The target is a dehydratase domain-containing polyketide synthase protein from Xanthomonadaceae: MTDFTIPADHPCLPGHFPGQPIVPGVVVLDRVLAAIEARYGALGALRMPQVKFLQPLLPEQTARIELQPAADAPDAPPRWRFRVLRDDILIASGEVHPECRASAEAPAG

The starting design is a 67-residue minibinder: MTLKEALKKYSKGGVFEVPVGKDTSLYLSLDKNDNLIVRRVRKGKPIKFVRIGKLKYVPPNQLFYLQ

The site combines a strand edge, a helix and a loop. The binder's fourth strand and the loop after it run along target residues Leu46 to Phe53, held by backbone hydrogen bonds and by the binder's Val50, Ile52 and Leu55. On the target helix, Val26 and Val27 meet leucine side chains from the binder, and Asp30 forms a salt bridge with the binder's Arg40. The binder's first strand lies against the target loop from His10 to Cys12.

All structures and binding effects here are computed, and none has been measured. Each design is compared with the reference, the best design up to that point, which at first is the starting sequence.

The interaction made by the L66P variant is predicted to keep the strength of the reference. Leu66, in the binder's C-terminal loop, only grazes the target's His16 and Phe17, and proline just brushes target Gly15 instead. With so little contact, there is probably little to lose by stiffening the backbone here. The reference stays.

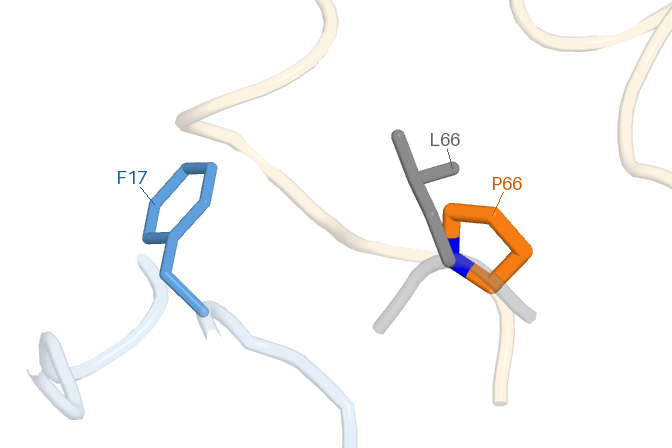
L66P beside target Phe17, with the old side chain in gray, the new one in orange and the target in blue. In every panel, a dashed line is a polar contact in that particular model; the description keeps to bonds found in a majority of the models.

For L66A, the prediction is that binding is flat. Alanine rests against target Phe17, and the binder's Leu63 picks up a backbone hydrogen bond to target Gly25. The loop seems to accommodate a smaller residue without profiting from it, and Leu66 is kept.

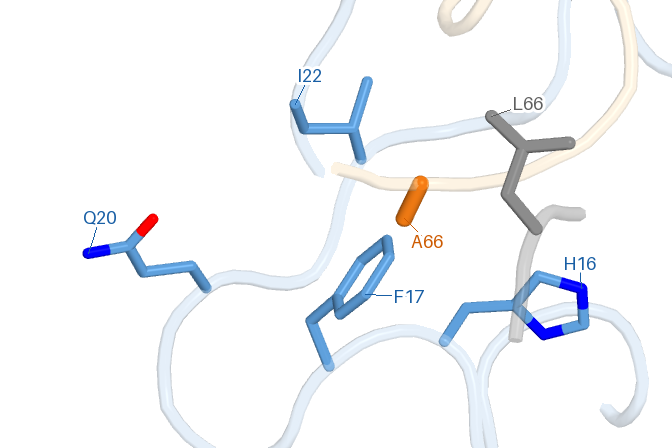
L66A near target His16, Phe17, Gln20 and Ile22, with the old binder overlaid on the new pose.

With V58F in place, modelled binding is about the same as for the reference. Val58, in the loop after the binder's fourth strand, hardly reaches target Phe53. Phenylalanine lies against the target's Phe53 and Leu54 and makes a backbone hydrogen bond to Phe53. That looks like a good hydrophobic match, but the extra contact brings no predicted benefit and the mutation is dropped.

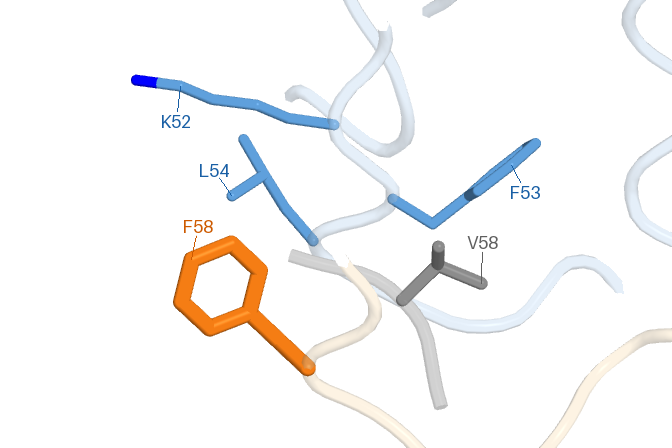
V58F with target Lys52, Phe53 and Leu54, the old binder superposed on the new pose.

The L28A variant is expected to match the reference in strength. Leu28, on the binder's second strand, leans on target Val26, and alanine is too short to keep hold of it. The contact appears dispensable, perhaps because the binder's Leu26 also covers that valine. The reference is unchanged.

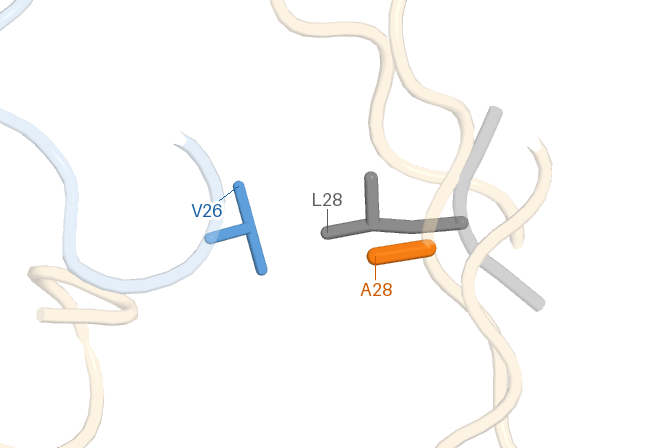
L28A opposite target Val26.

The computed call for V58L is no change in binding. Leucine turns valine's glancing contact with target Phe53 into a backbone hydrogen bond, as phenylalanine did. That bond is apparently not enough by itself, and Val58 remains.

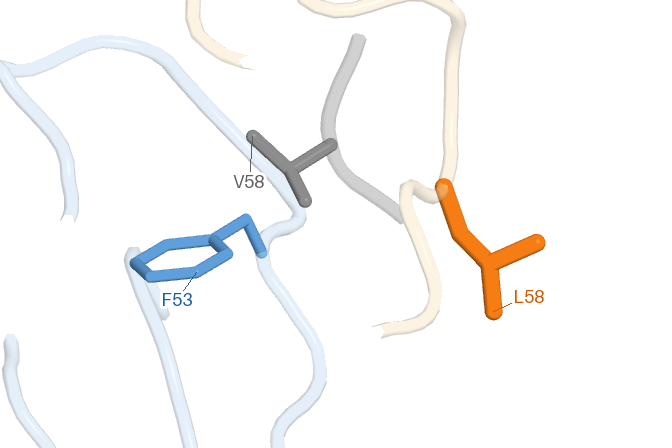
V58L next to target Phe53, with the old binder overlaid on the new pose.

With V20P and N61S in place, predicted binding is weaker than for the reference. Val20, on the binder's first strand, sits against target His10 and shares a hydrogen bond with it through the backbone, while the binder's loop residue Asn61 has no lasting contact. The variant cannot be placed reliably on the target, so there are no new contacts to read. Proline lacks an amide hydrogen and fits poorly in strands, making it the likelier culprit, but neither mutation is tested alone. Both are discarded.

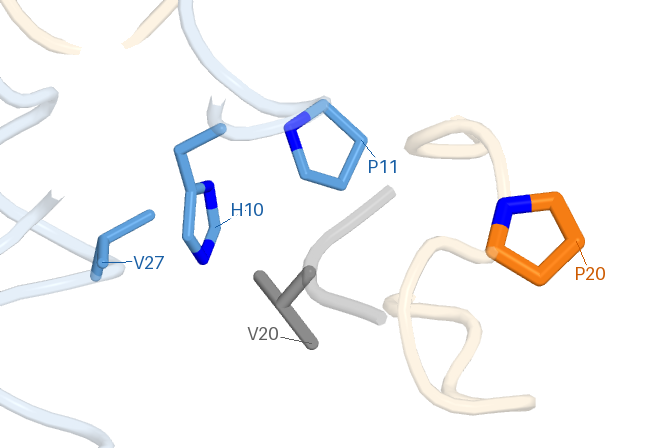
V20P near target His10, Pro11 and Val27, with the variant placed on the earlier design's pose.

The interaction made by the F49Y and N61H variant holds its predicted strength. On the binder's fourth strand, tyrosine preserves the backbone hydrogen bond from Phe49 to target Leu46 and adds contact with the target's Ala45 and Ala106. His61, like the asparagine, finds no regular partner. The added surface seems to matter little, and neither mutation is kept.

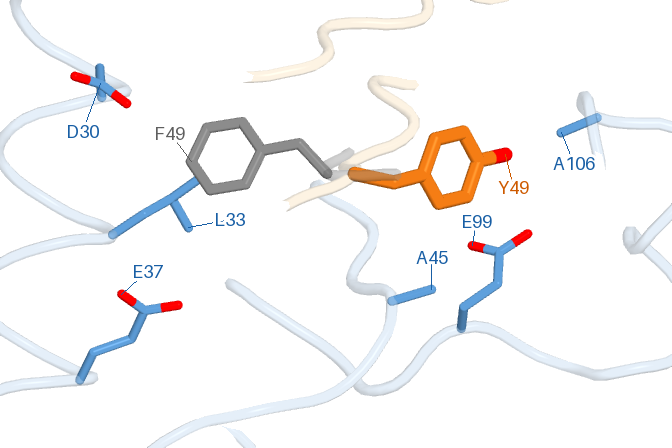
F49Y among target residues including Ala45, Glu99 and Ala106.

For K54V with Y57I, binding is computed to be flat. Both lie in the binder loop that follows the target strand. Valine retains the backbone hydrogen bonds of Lys54 to the target's Pro49 and Val51 and also touches target Gln50. Isoleucine settles against target Phe53, which Tyr57 only skims. Since the bonds at position 54 use the main chain, it makes sense that they survive the swap. The reference stands.

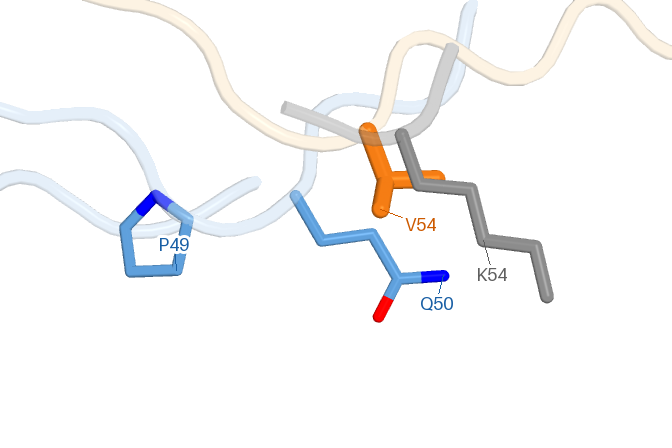
K54V beside target Pro49 and Gln50.

With F49W and G53A in place, expected binding is level with the reference. Tryptophan spreads over the target's Ala45, Glu99, Ser103 and Ala106, but the backbone hydrogen bond to target Leu46 goes. Alanine keeps the bond from the binder's Gly53 to target Met48. New surface may be offsetting lost strand pairing, and the pair is not carried forward.

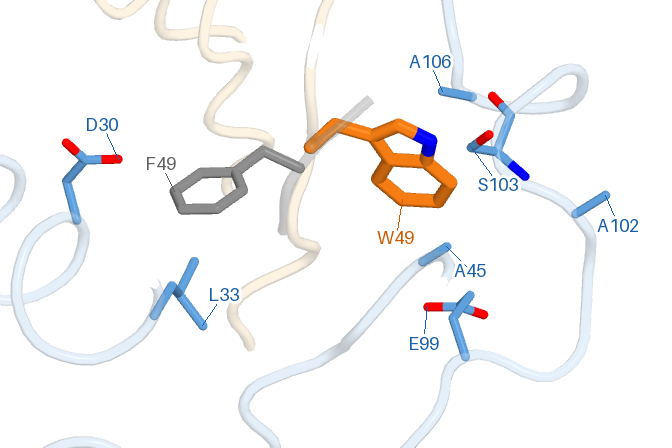
F49W with nearby target residues, including Ala45, Glu99, Ser103 and Ala106.

The interaction made by the K48R variant is predicted to gain strength over the reference. Lys48, on the binder's fourth strand, only brushes target Gly44. Arginine engages the target helix, forming salt bridges with Asp30 and Glu37 and lying against Leu33 and Glu37. The charge is unchanged, so the gain probably comes from geometry: arginine reaches slightly farther, and its broad guanidinium group offers hydrogen bonds in several directions. This design becomes the reference.

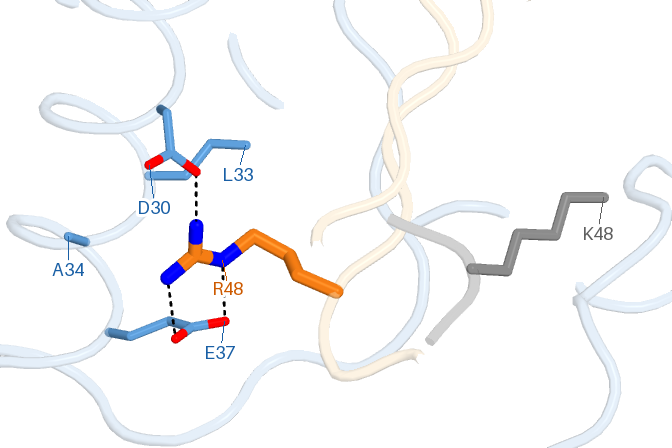
K48R facing target Asp30, Leu33, Ala34 and Glu37, with the old binder superposed on the new pose.

For F49Y, now alone on the Arg48 background, the prediction is flat binding. Both rings touch target Ala45, and both residues keep the backbone hydrogen bond to target Leu46. The hydroxyl gains no evident partner, so Phe49 stays.

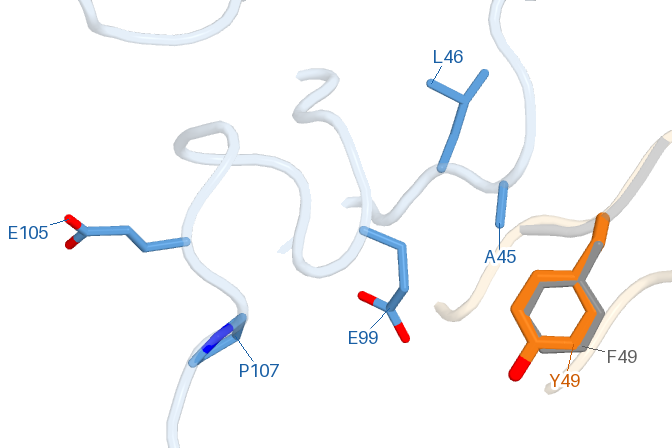
F49Y near target residues including Ala45, Leu46 and Glu99.

With N61W and Q67V in place, modelled binding is much like that of the reference. In the current pose, the binder's Asn61 touches target Phe17 and has a hydrogen bond to target His16, and tryptophan loses both. At the binder's C-terminus, Gln67 skims the target's Pro14 and Gly15, whereas valine makes a hydrogen bond to His16. The loop appears to trade one attachment for another, and neither mutation is adopted.

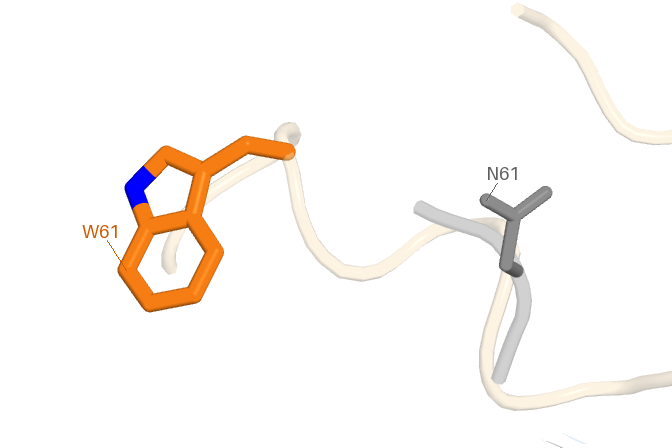
N61W with the old binder overlaid on the new pose and no target residue close enough to show.

The R51Y variant loses predicted strength against the reference. Arg51, on the binder's fourth strand, makes backbone hydrogen bonds to the target's Leu46 and Met48 and, in this reference, a salt bridge to target Glu99. Tyrosine keeps the backbone bonds and rests on target Arg47, but cannot replace the salt bridge. The binder's Lys54 also loses its hold on the target strand. The missing charge and looser pairing plausibly explain the drop, and Arg51 is retained.

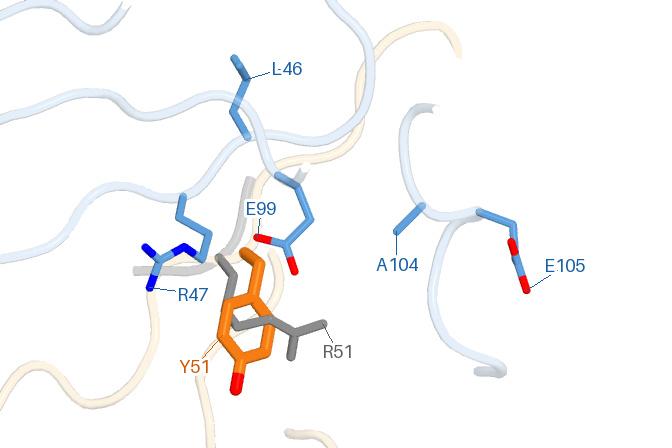
R51Y with target residues including Leu46, Arg47 and Glu99.

For L26I together with R51Y, computed binding is down. On the binder's second strand, isoleucine keeps the contacts of Leu26 with the target's Val27 and Asp30 but loses target Val26. Tyr51 again lacks the salt bridge and now only grazes the target's Leu46 and Met48. R51Y is unfavorable alone, so this says little about L26I. Both are dropped.

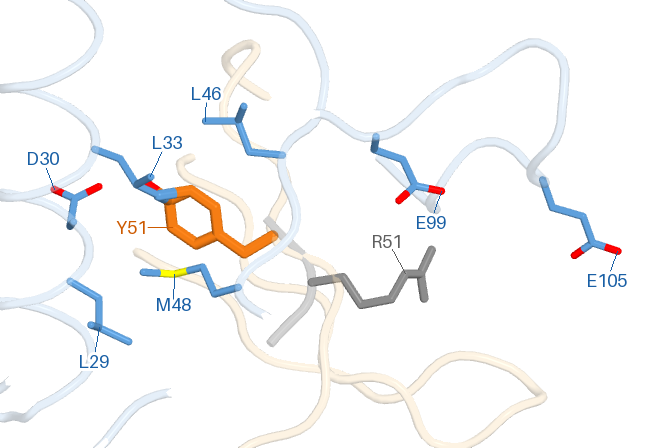
R51Y in the double mutant, near target residues including Leu46, Met48 and Glu99.

With P46V and V58I in place, predicted binding is stronger than for the reference. Pro46, on the binder's fourth strand, has no consistent target contact, and valine just reaches target Pro107. Ile58 gains the backbone hydrogen bond to target Phe53, but phenylalanine and leucine made that bond earlier without benefit, so the contacts do not really explain the gain. Valine may suit the strand better than proline, though neither mutation is isolated. Both enter the new reference.

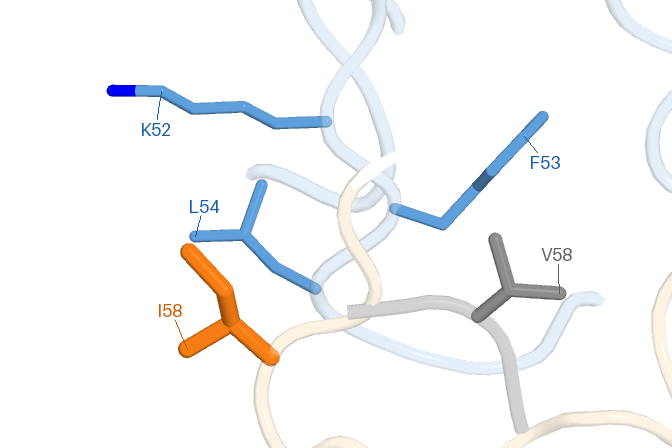
V58I beside target Lys52, Phe53 and Leu54, with the old binder superposed on the new pose.

The interaction made by the L55A variant gains strength over the reference in the prediction. The binder's loop residue Leu55 lies against the target's Val51 and Phe53, while alanine holds neither, and the pose shifts. The binder's Lys54 and Lys56 give up backbone hydrogen bonds to the target's Pro49 and Val51. In return, binder Ile58 settles on target Phe53, and binder Gln62 forms a backbone hydrogen bond to target Gly25. Removing bulk may let the loop find a better seat. L55A is carried forward.

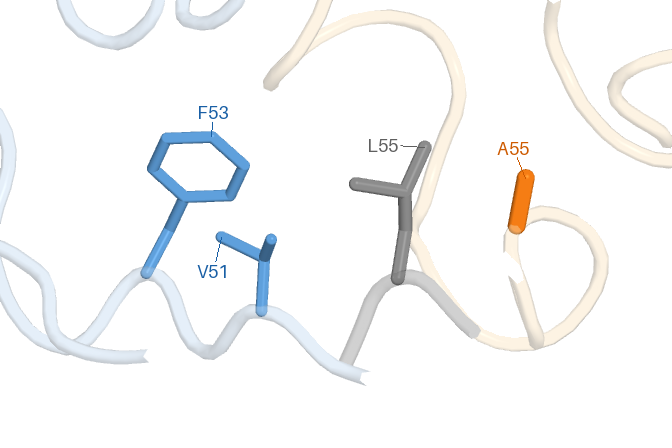
L55A opposite target Val51 and Phe53.

The call for P19K is that predicted binding is sharply down. Pro19, on the binder's first strand, sits against target Pro11 and makes a backbone hydrogen bond to target Cys12. Lysine keeps both, and the visible loss is remote, between binder Tyr65 and target Pro14. That hardly accounts for so large a drop, and proline's rigidity may be what matters. The reference is retained.

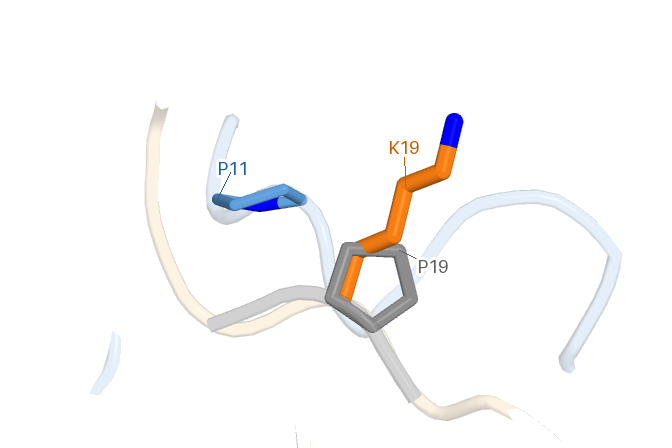
P19K against target Pro11.

The best design overall carries P46V, K48R, L55A and V58I, and is predicted to bind far better than the starting design, with a confidently modelled interface.

Its sequence is: MTLKEALKKYSKGGVFEVPVGKDTSLYLSLDKNDNLIVRRVRKGKVIRFVRIGKAKYIPPNQLFYLQ

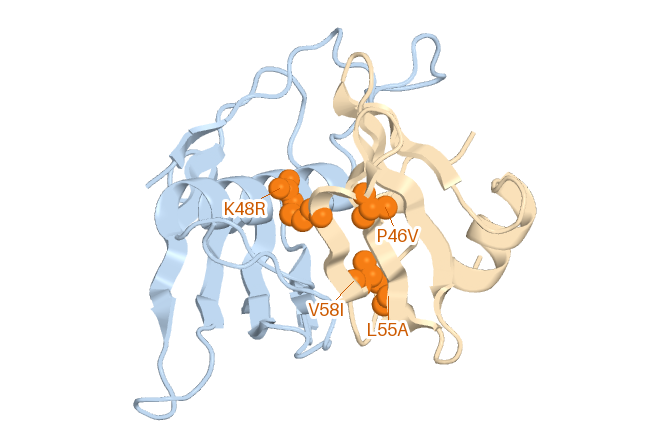
The final complex, with the target in pale blue, the binder in pale orange and the side chains that differ from the start as orange spheres.

The predictions favor a binder that pairs its backbone with the target's Leu46 and Met48 through positions 49, 51 and 53, backed by hydrophobic side chains at 50 and 52. They favor arginine at 48 for the target's Asp30 and Glu37, alongside the binder's Arg40, and arginine at 51 for target Glu99, despite the nearby positive charge of target Arg101. The binder's Leu26 covers the hydrophobic part of the target helix, and its Val18, Pro19 and Val20 hold the target's His10 to Cys12 loop.

Farther along the binder, the preference is for a small residue at 55, with Ile58, Gln62 and Leu63 gathered around target Phe53 and Tyr65 on the target's Pro14 and Phe17. Valine at 46 and isoleucine at 58 are supported only as a pair. Larger rings at 49 or 58 and substitutions at 66 bring no predicted gain. The changes to avoid are lysine at 19, tyrosine at 51 and, less certainly, proline at 20.